Engineer: The target is a DUF2190 domain-containing protein from unclassified Caudoviricetes, possibly just one domain. Its site combines hydrophobic strands with neighboring loops.

Target: MSYFEENVDPISEIVGFDASSDAAIPGANRFVTLGSGGVTLTGANAAPYGVLTGNFEQGEAGRIARGGIVPVVVGAGGVTKGSAVHVGANGVAVNGGTKAVGIAVLAGNVGDVVPVRLAIPAS

Starting minibinder: PSPREEFEMIMEEMMRGKPPEIQRTEREAIKAGSRDSKAFKELEKWLKRNEPGIWRVLKKNFGL

Here is the predicted structure of the unmutated complex.
């Protein structure tokens, strides 16, 4: 069994407006989760749909990467080159967690934006 | 891939989704092949101003 995703292009999806102000506008280069109103920022250790690749306005069709190497904002604790990446609060990449979603191609500290080779599990 | 090719691949992936004009500048900087080129200096200024998180990672990992 494999969680491999073959070569995938970014998938368009509506950027959703959440009633909560924290999830109202997903930021570029962060993990996002599909919801009934579109995508919102993925919470810590939650399953992402993919990574939002740019800044998009609410209601706009956004481009979401589900594979390949993509830039991801780094959260508290950082990421280590070559190590598993997990989702931290507000859709950021972190070293620690329970659901690996990729491998950090370069190391980074909180606030940095690093290339992550995505390996998002199906479930 | 060579260190230069690796840098160029990573740069292109990191610029995905950015405004078209800076993506064109990035391609011109790669084509020029020199950190002294006008295109590279423009790219550097843009990154420092608009994407400092990307800039820090590139600077740290590629000796910029």
């Amino acid at each position: 069994m494999s969680y491999f995703e073959e070569n995938v292009d970014p998938i368009s999806e509506i950027v959703g407006f959440d009633a909560s102000s924290d999830a109202a506008i997903p930021g570029a280069n962060r993990f996002v989760t599909l919801g009934s109103g579109g995508v919102t920022l993925t919470g810590a250790n939650a399953a992402p749909y993919g990574v939002l690749t740019g800044n998009f306005e609410q209601g706009e069709a956004g481009r979401i990467a589900r594979g390949g190497i993509v830039p991801v904002v780094v959260g508290a604790g950082g990421v280590t080159k070559g190590s598993a990446v997990h989702v931290g609060a507000n859709g950021v990449a972190v070293n620690g967690g329970t659901k690996a979603v990729g491998i950090a191609v370069l190391a980074g500290n909180v606030g940095d934006v690093v290339p992550v080779r995505l390996a998002i599990p199906a479930s | 891939p060579s260190p230069r090719e690796e840098f160029e691949m990573i740069m292109e992936e990191m610029m995905r989704g950015k405004p078209p004009e800076i993506q064109r500048t990035e391609r011109e900087a790669i084509k020029a092949g020199s950190r002294d080129s006008k295109a590279f200096k423009e790219l550097e200024k843009w990154l420092k101003r608009n994407e400092p998180g990307i800039w820090r990672v590139l600077k740290k990992n590629f000796g910029l």

How do they meet?

Analyst: Binder helix 1 lies against target I69, P71, L106 and P115. Helix 4 follows the target's G111 to V114 strand, with a backbone hydrogen bond from binder G53 to target V113. All structures and binding effects here are predictions, not measurements, and may be mistaken.

Engineer: Call the best design so far the parent. What does I54M+K60R do? I54 rests on target V113, and K60 grazes target N109.

Analyst: Predicted binding is stronger, so this becomes the parent. M54 reaches target P71 as well as V113, and R60 forms a salt bridge with target D112. Binder E6 also pairs with target K81. Wider packing or charge pairing could explain the gain.

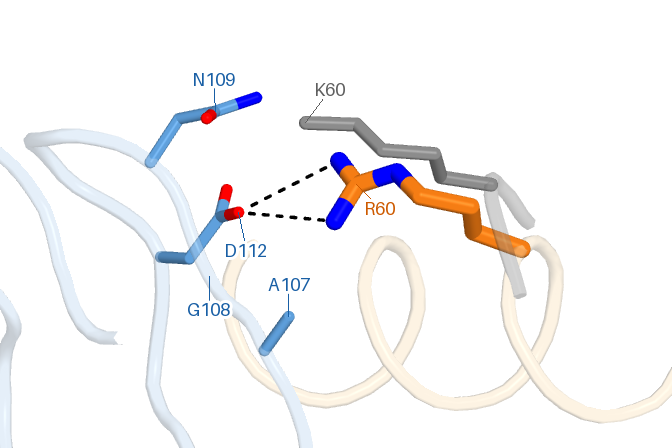
K60R, with the old side chain gray, the new one orange, and target residues including N109 and D112 blue. Dashes in these pictures mark polar contacts in a single prediction; a bond that most other predictions lack is treated as absent in the text.

Engineer: And I10V+E13L+R60K? On the target, I10 touches V105, L106 and P115, E13 touches F4 and I69, and R60 pairs with D112.

Analyst: The combination is predicted to be deleterious. V10 keeps only target L106, L13 meets target V8 and I69, and K60 loses the salt bridge. Those losses may matter, but the changes can't be judged separately.

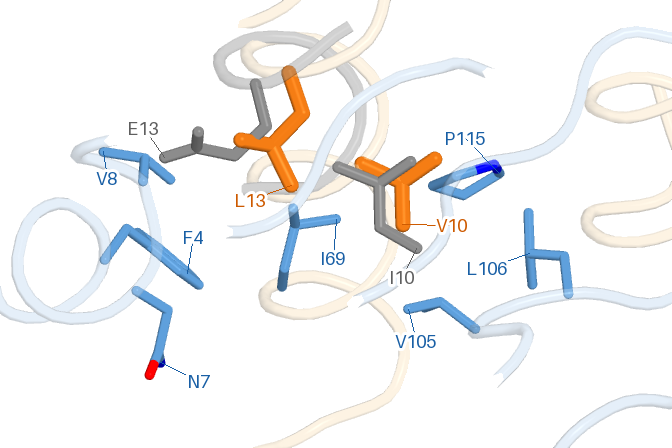
I10V+E13L with target V8, I69, L106 and P115.

Engineer: What about E13M+N61I? E13 lies against target F4 and I69, and N61 against target L106.

Analyst: Predicted binding is weaker. No reliable binding arrangement emerges, so contacts can't say why.

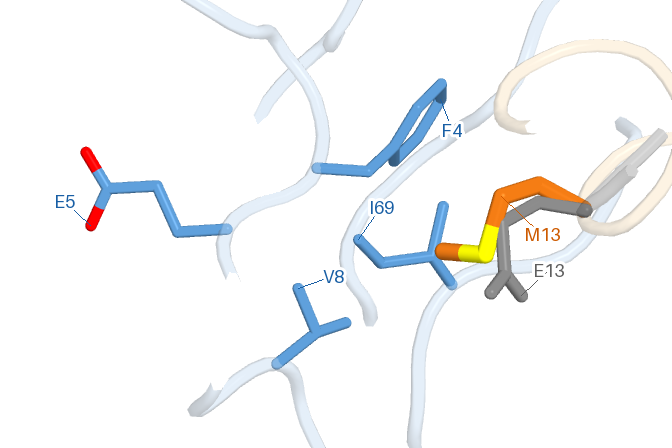
E13M with target F4 and I69.

Engineer: How does I10E+R16E fare? I10 sits on target V105, L106 and P115, while loop residue R16 brushes target E5.

Analyst: Predicted binding is much weaker. The binder's placement is uncertain, but burying a carboxylate in that hydrophobic patch would probably be costly.

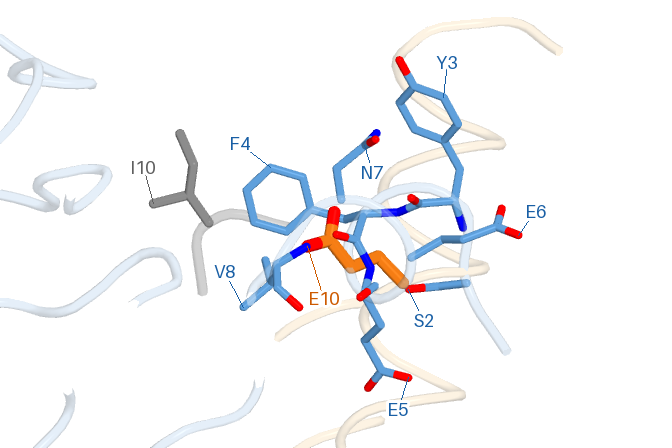
I10E laid onto the parent's pose, with target S2 through V8.

Engineer: Take P3V+E13V+K31R. Only E13 has steady target contacts, with F4 and I69.

Analyst: This is predicted to be beneficial, and all three changes carry forward. V13 keeps those contacts and adds target V70, though binder M14 leaves target P71. A compact nonpolar residue plausibly suits this strand better than glutamate, but the other changes may contribute.

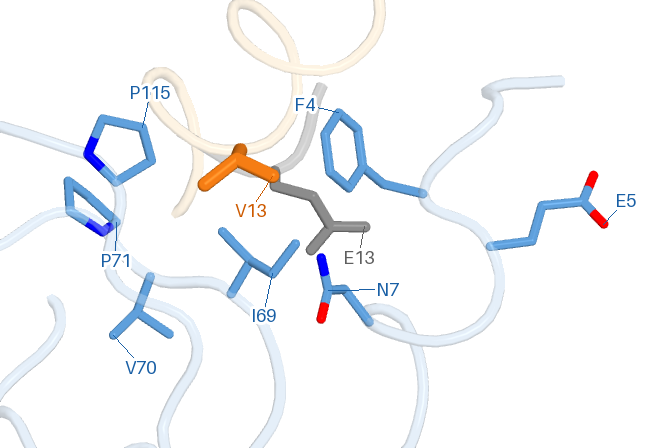
E13V with target F4, I69 and V70.

Engineer: And K18E+V57I? K18 is in a loop without a steady partner, while V57 in helix 4 contacts target L106, D112 and V114.

Analyst: The pair is predicted to be strongly deleterious. I57 loses target L106, and binder M14 trades target V114 for P71 and V113. Extra bulk may disturb how the helix sits, although E18, still without a partner, also reverses a charge.

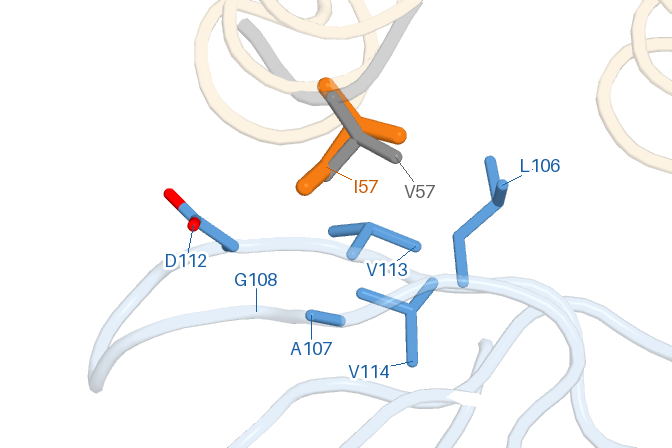
V57I with target L106, D112 and V114.

Engineer: What about V57A alone, facing the same target residues?

Analyst: Predicted binding is stronger, and alanine stays. A57 only skims the target, but binder N61 gains a hydrogen bond to the target's A107 backbone, R60 meets target N109, and M14 swaps target V114 for P71. The smaller side chain probably lets its neighbors settle closer.

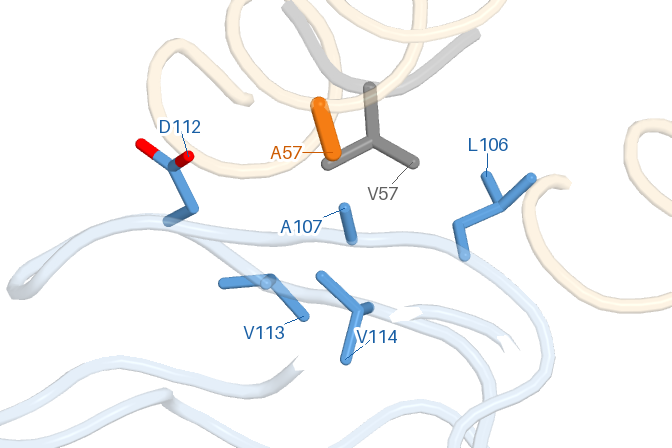
V57A with target L106, A107 and V114.

Engineer: How about V13M+R56H+N61Y? V13 touches target F4 and I69 through P71. R56 and N61 hydrogen-bond to the target backbone at G111 and A107 respectively, and R56 pairs with target D112.

Analyst: Predicted binding weakens sharply, leaving no trustworthy pose. Histidine is shorter than arginine and mostly uncharged, so it may forfeit those bonds, while the two larger residues may crowd the interface.

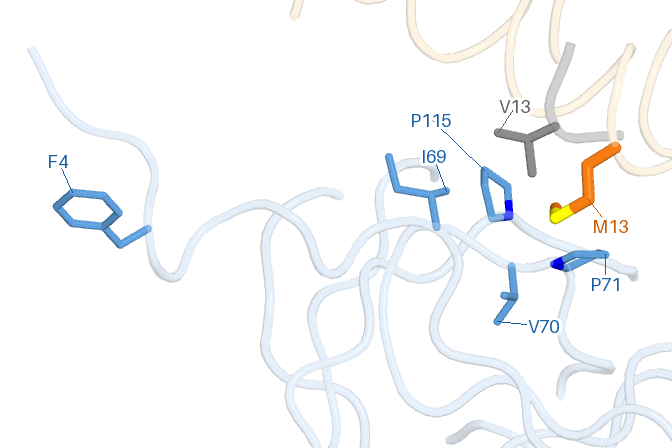
V13M with target I69, V70 and P71.

Engineer: And M9K+F62I? M9 leans on target F4, and F62 on target L106.

Analyst: These are predicted to be very deleterious together. K9 still reaches target F4, but I62 has no lasting contact, and binder E6 loses its salt bridge. Isoleucine may lack the aromatic ring's reach, and the new charge may disturb the nearby pairing.

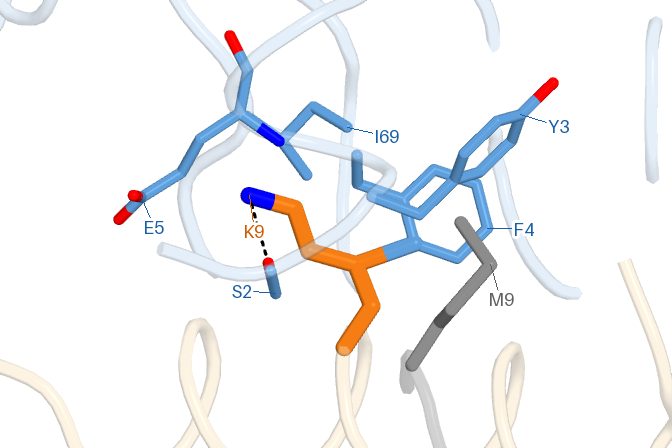
M9K with target Y3, F4 and E5.

Engineer: What does M54Q+R56L+N61W do? On the target, M54 covers P71 and V113, R56 holds G111 and D112, and N61 meets L106 and A107.

Analyst: Predicted binding is far weaker, and the new contacts can't be placed with confidence. Leucine cannot make arginine's polar bonds, glutamine is polar for that hydrophobic spot, and tryptophan is bulky, so any could be responsible.

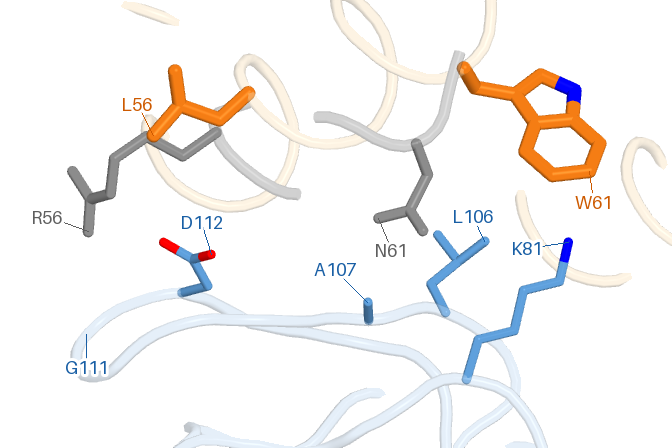
R56L+N61W laid onto the parent's pose, with target L106, A107, G111 and D112.

Engineer: Consider I10Y+R16V. I10 contacts target V105, L106 and P115, and R16 now grazes target I69.

Analyst: This design has much weaker predicted binding. Y10 touches target L106, V114 and P115 and hydrogen-bonds to the V113 backbone, but the binder shifts. M14 loses target P71 and P115, and V16 has no steady partner. The large ring seems to gain contacts at its neighbor's expense.

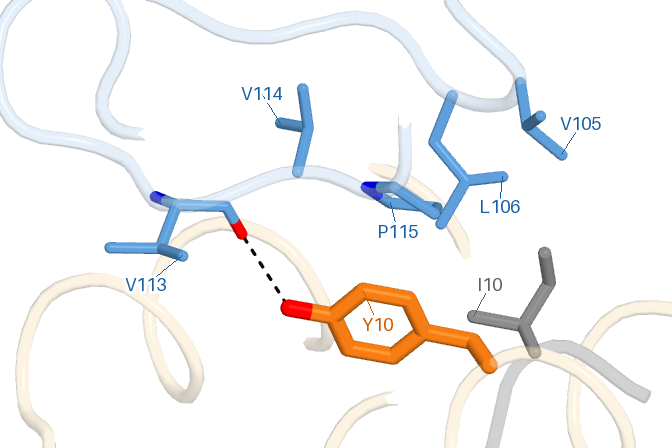
I10Y with target L106, V113 and P115.

Engineer: And E12H+R16V+M54Y? E12 and R16 lightly touch target S2 and I69, while M54 covers target P71 and V113.

Analyst: The set is predicted to be strongly deleterious. Y54 keeps both partners, H12 and V16 brush target D9, and binder M14 loses target P71. These modest differences don't explain so large a drop.

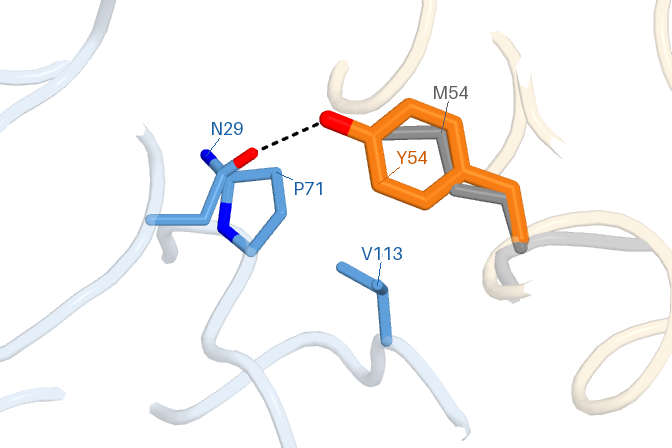
M54Y with target N29, P71 and V113.

Engineer: What about I10V+D36K? I10 rests on target V105, L106 and P115, and loop residue D36 has no regular target contact.

Analyst: Predicted binding strengthens, making this the parent. V10 retains target L106 and P115, binder M14 regains target V114, and K36 stays unengaged. A smaller residue may ease packing, or the charge reversal may help with this acidic target. I10V's earlier setback may therefore reflect its companions or its parent.

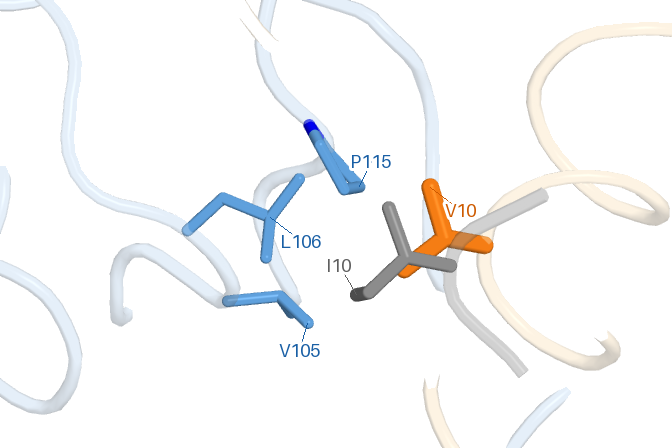
I10V with target V105, L106 and P115.

Engineer: How does V10I+A57V compare? V10 touches target L106 and P115, and A57 skims target L106 and D112 through V114.

Analyst: Predicted binding is much weaker. I10 has the same partners and V57 packs more fully, but R60 loses target N109 and N61 loses its bond to target A107. Added bulk likely holds helix 4 away from that loop.

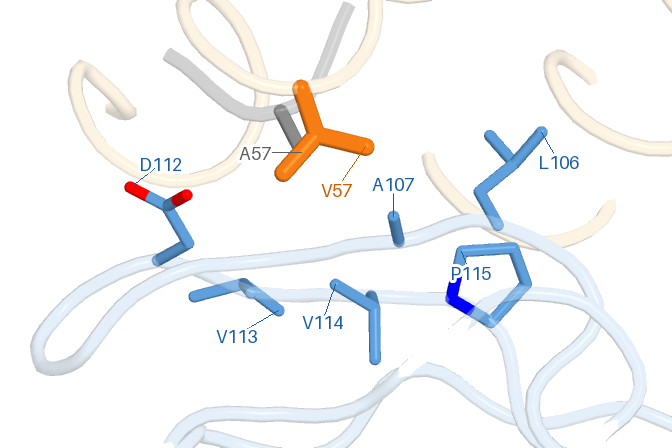
A57V with target L106, A107 and V114.

Engineer: And E6A+A57V? E6 pairs with target K81, and A57 has those same light contacts.

Analyst: That is predicted to be highly deleterious. A6 loses the salt bridge, and V57 presses on target L106, D112 and V114. The binder gains contacts with target S2 and F4 but loses some with P71, N109 and P115. Crowding and the missing charge pair may both count.

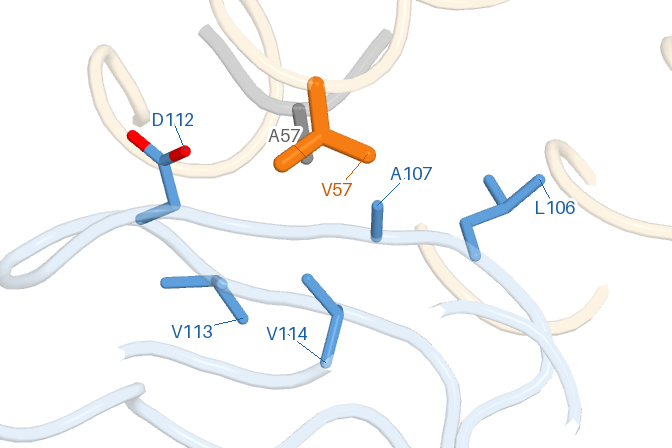
A57V with target L106, D112 and V114.

Engineer: What does V13W do? V13 lies along target I69, V70 and P71.

Analyst: It weakens predicted binding. W13 keeps target I69 and reaches V105, but gives up V70 and P71. The ring is probably too large to nestle against the strand.

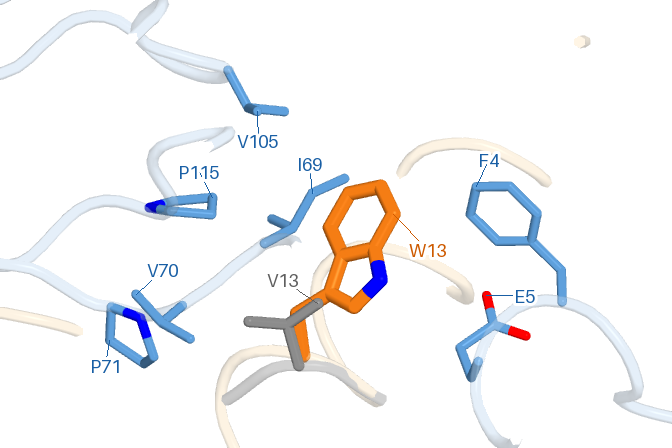
V13W with target I69, V70, P71 and V105.

Engineer: And E6T+A57S? E6 pairs with target K81, and A57 sits lightly by target L106 and D112 through V114.

Analyst: The pair is predicted to be deleterious. S57 hydrogen-bonds to the target's V113 backbone, and binder E12 and R16 engage target V8. However, T6 loses the salt bridge and M14 leaves target P71. The gains apparently fail to cover those losses and the cost of burying a hydroxyl.

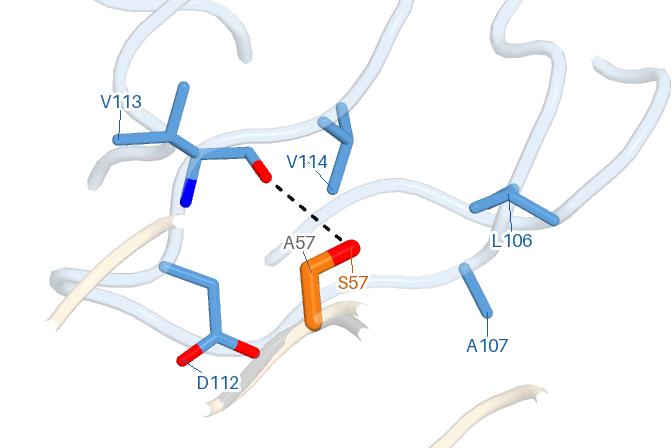
A57S with target D112, V113 and V114.

Engineer: Which design is best overall?

Analyst: The one carrying P3V+I10V+E13V+K31R+D36K+I54M+V57A+K60R. Its predicted binding is far stronger than the starting design's, and its interface is modelled with confidence.

Sequence: PSVREEFEMVMEVMMRGKPPEIQRTEREAIRAGSRKSKAFKELEKWLKRNEPGMWRALKRNFGL

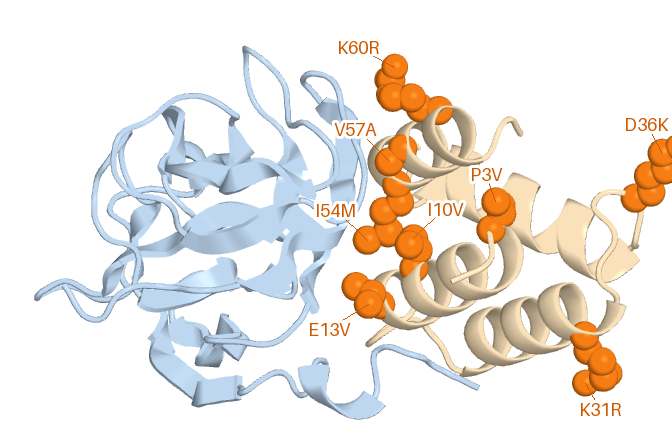
The final complex, with the target pale blue, the binder pale orange, and side chains that differ from the start as orange spheres.

Engineer: What does this target want from a binder?

Analyst: The predictions favor compact nonpolar residues at the center: V10 on target L106 and P115, V13 along target I69 to P71, and a tiny A57 that appears to let helix 4 sit close. Longer hydrophobic residues surround them, with M14 and M54 at target P71, M9 at target F4, and F62 at target L106.

They also favor keeping the polar links: G53 and N61 to the target backbone at V113 and A107, R56 and R60 to target D112, and E6 to target K81. They disfavor bulk at binder positions 10, 13, 57 and 61, charge at 10, and removal of those salt bridges. Only V57A and V13W appear as single changes, so the other preferences are less certain.